Designing a nanobody against a LysR family transcriptional regulator

The target is a LysR family transcriptional regulator from Bacillaceae, possibly a single domain of it.

Target sequence: MNYERLKTFIAVAEKNSFSEAAKILYVTQPTITSQIKSLEEELNTKLFERTTKKVEMTQSAKILLKYAREIVQMNDSARKEITDMESTTYGDLGMGCSLTIGEYILP

Starting nanobody, numbered sequentially along the chain: QVQLQESGGGLVQAGGSLKLSCTASGLTYRISFMGWFRQIARKKREFVASISWIVGGTNYLDSVKGRFIISRDDAKNTLYLQMNSLKPEDTAVYYCAAMLEFDNPEREESYDYWGQGTQVTVSS

Structure prediction before any mutation:
């Protein structure tokens, strides 16, 4: 699953709104719609139902939201660890972090 | 576990500004939202502002919109509340809070971890 599509999905789910997600992510609403549609096609399921007044998550979306948060957060944590390592002047921190990133997937 | 440490409270004249900080530590990748709540004496804690720890979307109490700005520093796992144009009615103990499982970010009951609070006093 694409990282940007998961972020878009999370933004829509947290606001129950495609237009608010577009504002949060600094993109157009058609871009949000396209990214959600692509994710729905990848998973072969609907993630949102649109009524005349609101957007609601499907059951598939409720399942996905739990995992999408973790995937995005782990991606961001990995980037942060690499960035923090590069801001140190010596390798003592880099050795510890580098050895555990790829092998430590569960606490 | 998540631990929250607040700072930046104090005494300020009406019309002035303060910036509150809250540093999160521990298993912070589990945080979905962080927020600020305030307790005015002998009243229930009220929602002030929240921010998604994942995508950055914000929510505000209507009476603080345009005066308060919630933000985060990803590198430091730190939540901020910039409070401008302060009024005497903003006097309260301000609490930082963190939510693990996503729920209504404006409800006190949705938040799992809380700081000890910092006093903000706005003199007239």
């Amino acid at each position: 699953m694409n990282y940007e599509r998961l972020k878009t999905f999370i933004a829509v789910a947290e606001k129950n709104s495609f237009s608010e997600a577009a504002k949060i992510l600094y993109v157009t609403q058609p871009t949000i719609t396209s990214q959600i549609k692509s994710l729905e096609e990848e998973l072969n399921t609907k993630l949102f139902e649109r009524t005349t007044k609101k957007v609601e998550m499907t059951q598939s979306a409720k399942i996905l939201l739990k995992y999408a948060r973790e995937i995005v957060q782990m991606n961001d944590s990995a980037r942060k660890e690499i960035t923090d390592m590069e801001s140190t002047t010596y390798g003592d921190l880099g050795m510890g972090c580098s050895l555990t990133i790829g092998e430590y997937i569960l606490p | 576990q998540v631990q929250l440490q607040e700072s930046g409270g104090g005494l300020v004249q009406a019309g002035g500004s303060l910036k509150l900080s809250c540093t999160a530590s521990g298993l912070t990748y589990r945080i979905s939202f962080m927020g600020w709540f305030r307790q005015i004496a002998r009243k229930k804690r009220e929602f002030v502002a929240s921010i998604s720890w994942i995508v950055g979307g914000t929510n505000y109490l209507d009476s603080v919109k345009g005066r308060f700005i919630i933000s985060r520093d990803d590198a430091k796992n730190t939540l901020y509340l910039q409070m401008n144009s302060l009024k005497p009615e903003d006097t309260a103990v301000y609490y930082c809070a963190a939510m693990l499982e996503f729920d209504n970010p404006e409800r006190e009951e949705s938040y799992d971890y809380w700081g000890q609070g910092t006093q903000v006093t706005v003199s007239s």

All structures and binding effects here are predicted from computer models, and none has been measured.

What is the predicted binding outcome of Gly56Arg+Gly57Pro in the nanobody's CDR2 loop? A large reduction. Both glycines only graze the target's Ile24, yet replacing them leaves no reliable bound structure. Glycine allows backbone angles that other residues resist, proline especially, so the pair may be shaping the loop. The starting design stays.

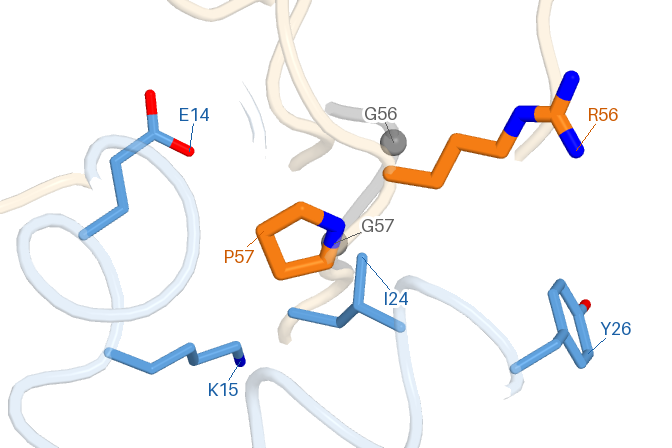
Gly56Arg+Gly57Pro laid onto the earlier design's pose near target Glu14, Lys15, Ile24 and Tyr26, with old side chains gray, new ones orange and target residues blue. The close-ups each come from a single predicted structure, whose polar contacts are dashed; only those that persist from model to model count as bonds in the text.

Does Ser32Gln, in CDR1, show enhanced predicted affinity over the starting design? No, it is comparable. The serine hardly reaches the target's Arg69 and Gln73, while the longer glutamine hydrogen bonds to Arg69. However, the binder's Ile54 stops packing against that arginine, which may cancel the gain. The mutation is not kept.

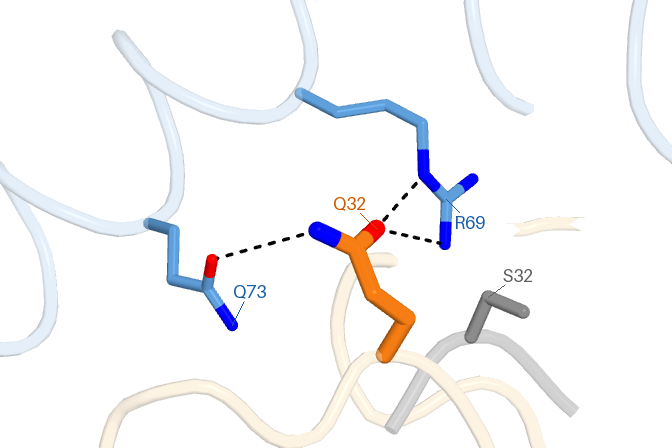
Ser32Gln beside target Arg69 and Gln73.

Would Phe102Leu, in CDR3, outcompete the starting design for the target? No, it is predicted to lose badly. The phenylalanine rests against the target's Glu14 and Leu65, and with leucine there is no dependable pose. Leucine is also hydrophobic, so the site seems to need the size or flat face of a ring. Phe102 stays.

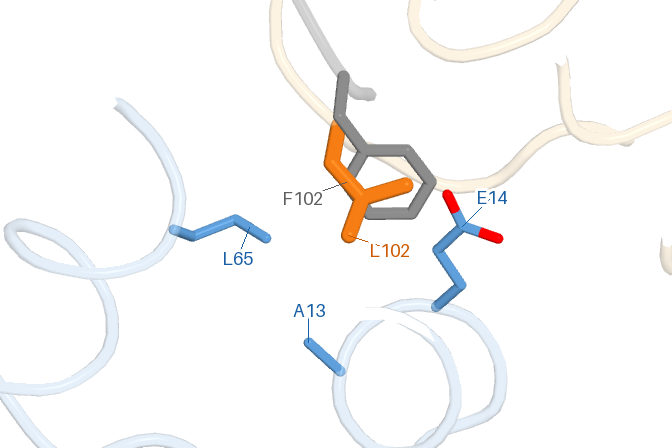
Phe102Leu beside target Ala13, Glu14 and Leu65.

What does Phe33His+Ile54His do to predicted binding? It reduces it sharply. Phe33 in CDR1 lies against the target's Glu14, and Ile54 in CDR2 against the target's Arg69, Val72 and Gln73. With both replaced, the complex cannot be modelled with confidence. Polar histidines may be poor substitutes for these nonpolar surfaces, though either change could be responsible. Both are dropped.

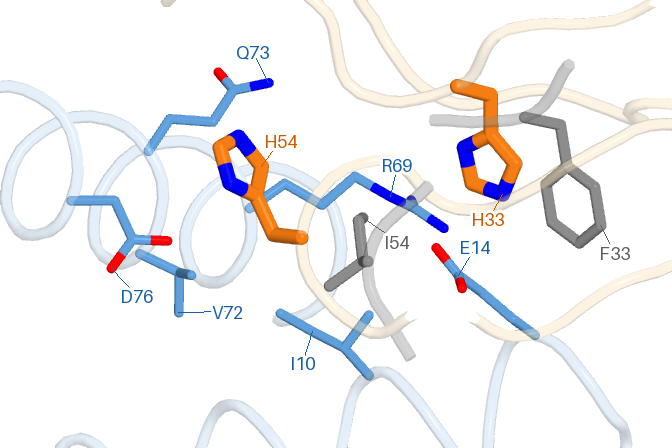
Phe33His+Ile54His near target Ile10, Glu14, Arg69, Val72 and Gln73.

Is Ser52Asn+Ile54Arg, both in CDR2, expected to have higher affinity than the starting design? No, far lower. The binder's Ser52 hydrogen bonds to the target's Glu14, and the variant finds no convincing pose. Asparagine may be too large for the serine's place, and arginine would put a long, positive side chain next to the target's positive Arg69. The starting design stands.

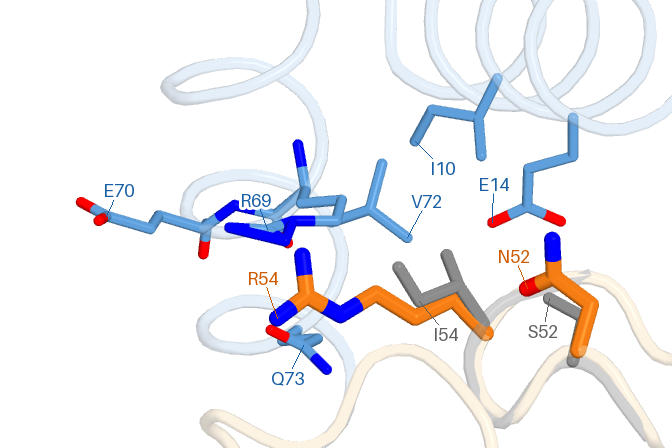
Ser52Asn+Ile54Arg laid onto the earlier design's pose near target Glu14, Arg69, Val72 and Gln73.

Would Asn59Trp+Phe102Tyr outcompete the starting design? Yes, the prediction is that it would. In CDR2, Asn59 hydrogen bonds to the target's Lys15, whereas tryptophan lies against both Glu14 and Lys15. Tyr102 keeps the phenylalanine's contacts with the target's Glu14 and Leu65 and adds Arg69, although the binder's Val55 loses its packing on the target's Ile24. Long charged side chains have nonpolar stems that a ring can cover, which may explain the gain. The pair shares the credit and is carried forward in the best design so far.

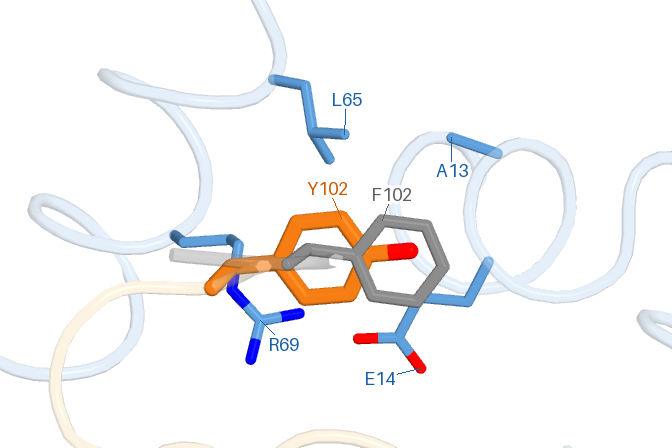
Phe102Tyr beside target Ala13, Glu14, Leu65 and Arg69.

What is the modelled outcome of Ser32Thr+Gly57Thr? A large reduction in binding. The binder's Ser32 is only just in touch with the target's Arg69 and Gln73, as Gly57 is with the target's Lys15 and Ile24. Such faint contacts do not explain why the variant has no reliable pose, but a branched threonine in place of glycine could strain CDR2. Neither mutation is kept.

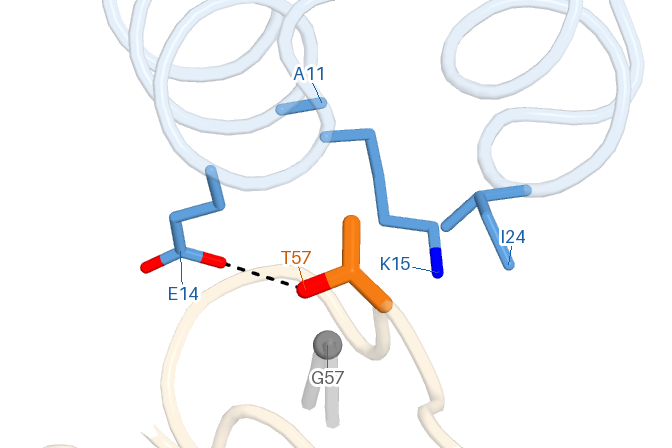
Gly57Thr near target Ala11, Glu14, Lys15 and Ile24.

Does Tyr29Glu+Thr58Ile show enhanced predicted affinity over the best design so far? No, it is diminished. Tyr29 in CDR1 brushes the target's Gln73 and Ser77, and glutamate brushes only Gln73. Position 58 in CDR2 hydrogen bonds to the target's Lys15 through its backbone, which isoleucine does too. The contacts change too little to explain the decline, and the pair is set aside.

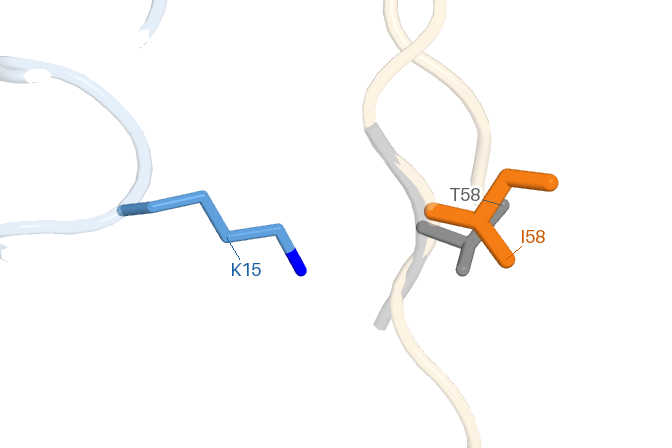
Thr58Ile beside target Lys15.

Would Arg30Thr+Ser32Tyr, both in CDR1, win the target from the best design so far? No, it would plausibly lose, going by the prediction. Tyr32 packs against the target's Arg69, which serine scarcely reached, and the binder's Tyr29 gains a backbone hydrogen bond to the target's Gln73. But Arg30's backbone bond to Gln73 fades to a light touch with threonine. The gains apparently fall short of the cost, so both mutations are dropped.

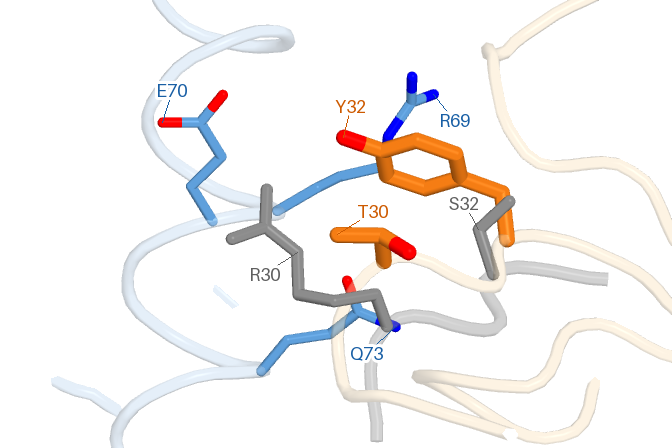
Arg30Thr+Ser32Tyr near target Arg69, Glu70 and Gln73.

How does predicted binding respond to Val55Thr+Tyr102Phe? With no meaningful shift. Val55 in CDR2 sits against the target's Lys7, Ile10 and Ala11. Threonine has nearly the same shape, and gives up Lys7 while its hydroxyl offers a way to form the new hydrogen bond to the target's Glu14. Phe102 matches the tyrosine's packing on the target's Glu14, Leu65 and Arg69, suggesting that the ring matters more than its hydroxyl. Val55 and Tyr102 stay.

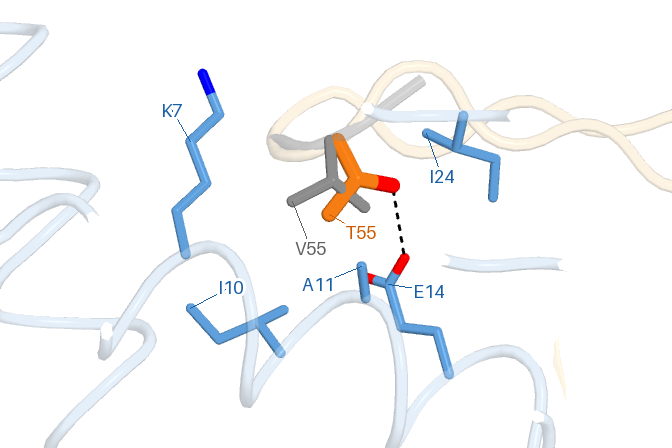
Val55Thr near target Lys7, Ile10, Ala11 and Glu14.

Does Ser32Gln, now made alongside Trp59 and Tyr102, enhance predicted affinity over the best design so far? Yes, it does. Where serine made only glancing contact, glutamine hydrogen bonds to both Arg69 and Gln73 of the target and also packs against Arg69. The binder's Ile54 again loses its packing on that arginine, but its Tyr29 gains a backbone hydrogen bond to Gln73. The added links to Gln73 may be why a mutation that was neutral earlier helps here: its value depends on the rest of the binder. Gln32 is carried forward.

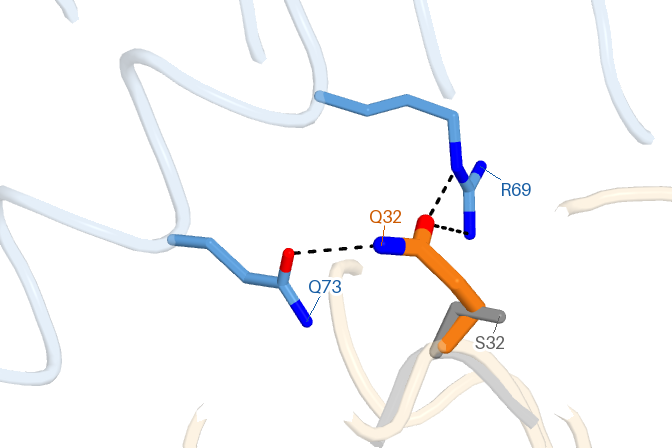
Ser32Gln with target Arg69 and Gln73.

Would Ser52Asp+Ile54Val outcompete the best design so far? No, it is expected to lose by a wide margin. The nanobody settles into a different pose. Asp52 gives up the serine's hydrogen bond to the target's Glu14 and forms a salt bridge with the target's Lys7, while lying near its negative Asp76. Position 54 leaves the target's Ile10, Val72 and Gln73 for Leu25. Repulsion between Asp52 and Glu14 is a plausible reason for the move. The pair is discarded.

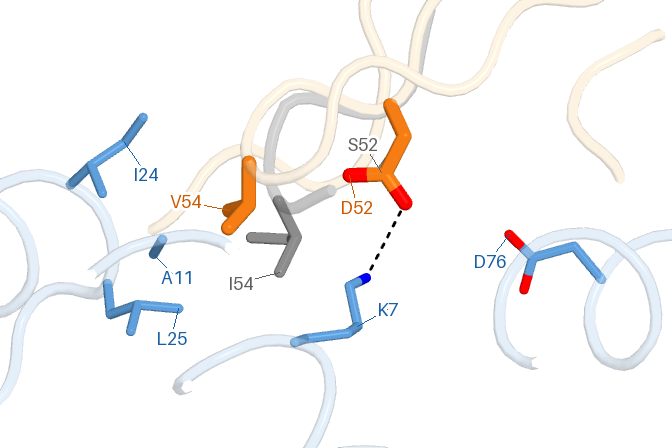
Ser52Asp+Ile54Val, with the old binder laid onto the new pose, near target Lys7, Leu25 and Asp76.

What is the computed binding outcome of Ser52His+Trp59Tyr? A steep reduction. The binder's Ser52 bonds to the target's Glu14 and its Trp59 covers Glu14 and Lys15, but the variant has no trustworthy pose. Histidine may crowd the serine's site, and tyrosine offers less surface than tryptophan. Their effects cannot be separated, and neither is kept.

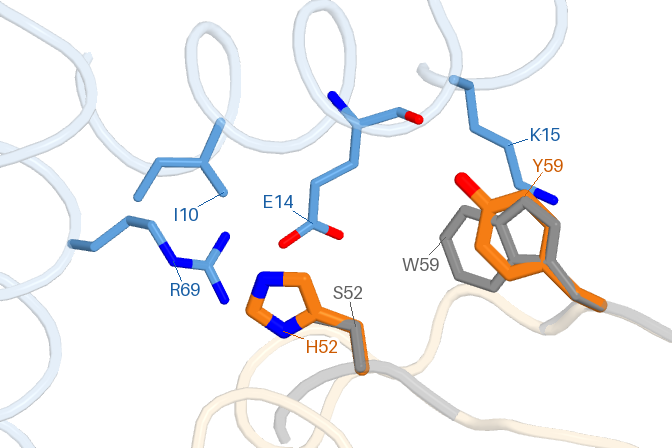
Ser52His+Trp59Tyr laid onto the earlier design's pose near target Ile10, Glu14, Lys15 and Arg69.

Does Trp59Asp+Tyr102Gln show higher modelled affinity than the best design so far? No, it is greatly diminished. Asp59 forms a salt bridge with the target's Lys15, and Gln102 hydrogen bonds to and rests against the target's Arg69. These look attractive, but the rings' packing on the target's Glu14, Lys15 and Leu65 is gone. Polar pairings must compete with water, and here they seem a poor trade for broad contact. Both rings stay.

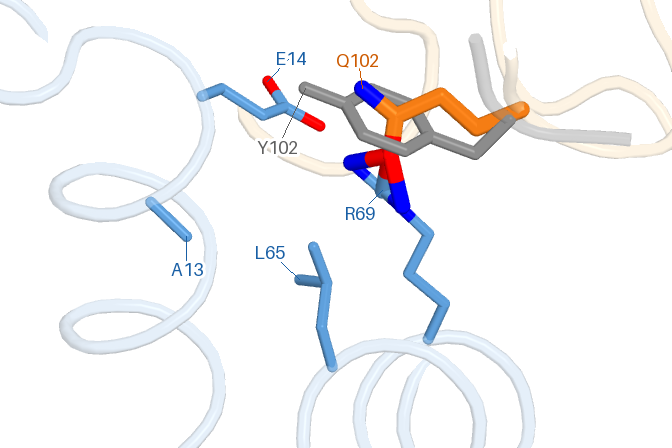
Tyr102Gln near target Ala13, Glu14, Leu65 and Arg69.

Would Arg30Ser+Phe33Lys beat the best design so far to the target? No, the prediction puts it far behind. The binder's Arg30 now only skims the target's Gln73, while its Phe33 packs against the target's Glu14. Lysine could in principle pair with that glutamate, yet no credible pose emerges. Loss of the ring is a likely cause, though not an isolated one. The pair is left out.

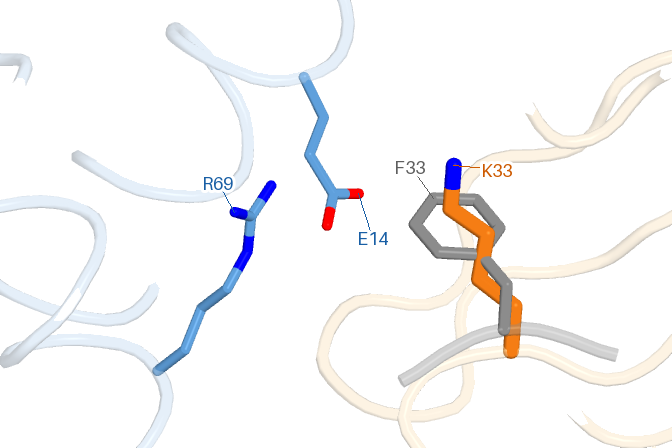
Phe33Lys near target Glu14 and Arg69.

What does Ile54Thr+Gly57Ser mean for predicted binding? A large reduction. Thr54 hydrogen bonds to the target's Arg69 but loses the isoleucine's packing on Ile10, Val72 and Gln73. Gly57 only grazed the target's Ile24, whereas serine bonds to and presses against Glu14, and the binder's Tyr102 loses its packing on that glutamate. Again, new hydrogen bonds seem unable to repay lost packing. Neither mutation is carried forward.

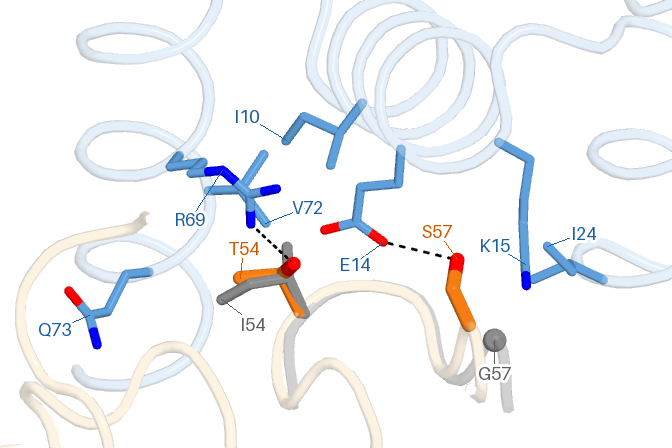
Ile54Thr+Gly57Ser near target Ile10, Glu14, Arg69, Val72 and Gln73.

Is Ile31Leu+Ile54Val predicted to have enhanced affinity over the best design so far? Yes, enhanced. Leu31 in CDR1 keeps the isoleucine's backbone hydrogen bond to the target's Gln73. Val54 retains packing on the target's Ile10, Val72 and Gln73 and adds Arg69, while the binder's Tyr29 now packs against the target's Gln73 and Met74. These modest changes of shape may let the loops sit closer, though neither can be credited alone. Valine's presence here also points to Asp52 as the likelier culprit in the round with Ser52Asp+Ile54Val. Both mutations are kept.

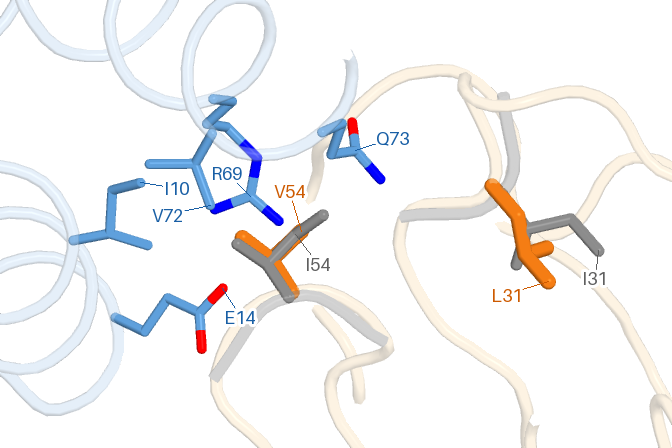
Ile31Leu+Ile54Val near target Ile10, Arg69, Val72 and Gln73.

Would Trp59Asn+Tyr102Phe, which restores the starting residues at both positions, outcompete the best design so far? No, it is predicted to lose. Asn59 hydrogen bonds to the target's Lys15 instead of covering Glu14 and Lys15, while Phe102 keeps the tyrosine's contacts with the target's Glu14, Leu65 and Arg69. The binder's Tyr29 and Val55 also lose packing on the target's Gln73 and Lys7, respectively. Since Tyr102Phe was part of a neutral pair earlier, losing tryptophan is probably the greater cost. Trp59 and Tyr102 remain.

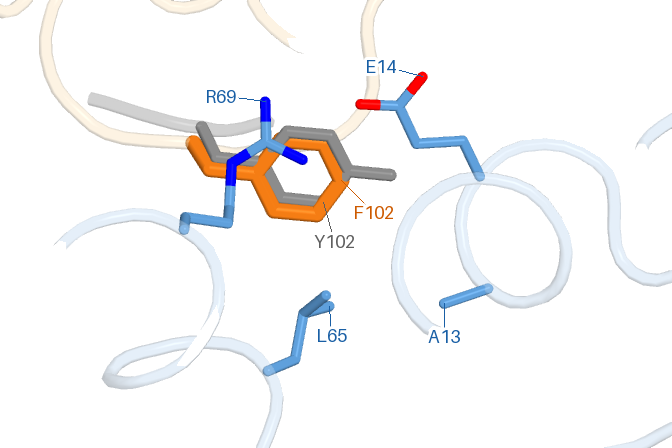
Tyr102Phe near target Ala13, Glu14, Leu65 and Arg69.

The best design overall carries Ile31Leu+Ser32Gln+Ile54Val+Asn59Trp+Phe102Tyr. It is predicted to bind far better than the starting nanobody, with a confidently modelled interface.

Final sequence: QVQLQESGGGLVQAGGSLKLSCTASGLTYRLQFMGWFRQIARKKREFVASISWVVGGTWYLDSVKGRFIISRDDAKNTLYLQMNSLKPEDTAVYYCAAMLEYDNPEREESYDYWGQGTQVTVSS

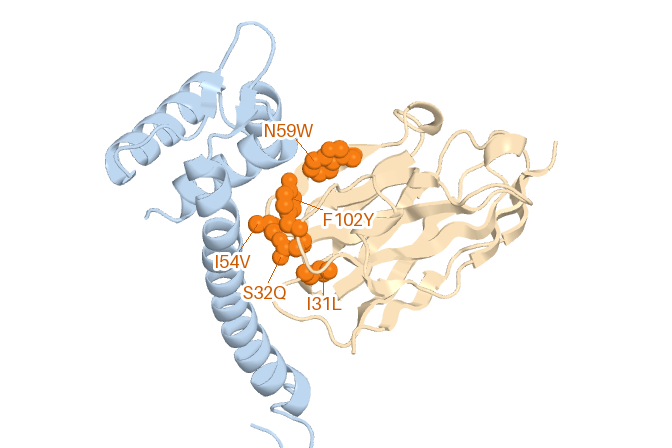
The whole final complex, with the target pale blue, the binder pale orange and side chains that differ from the start shown as orange spheres.

The predictions favor a binder that spans two helical stretches of the target, Lys7 to Lys15 and Leu65 to Met74. Around the target's Glu14 they favor aromatic rings: the binder's Phe33, its Trp59, which also covers Lys15, and tyrosine or phenylalanine at 102, which also reaches Leu65 and Arg69. A small serine at binder position 52 supplies a hydrogen bond to the same glutamate.

Compact, branched side chains suit the binder's positions 54 and 55. Position 54 does best when nonpolar, against the target's Ile10, Val72 and Gln73, while 55, against Ile10 and Ala11, appears to tolerate threonine as well as valine. With the rings in place, glutamine at binder position 32 is favored for linking the target's Arg69 and Gln73. The binder's backbone also holds Gln73 from positions 29 and 31 and Lys15 from position 58, and its Tyr29 ring lies against Gln73 and Met74.

The predictions argue against replacing the binder's Gly56 and Gly57, putting larger or charged residues at 52, making 54 polar, or giving up the rings at 33, 59 and 102. Most of these warnings come from paired mutations, so individual blame is uncertain. The recurring pattern is that even on this charged surface, trading close packing for a salt bridge or hydrogen bond tends to weaken predicted binding.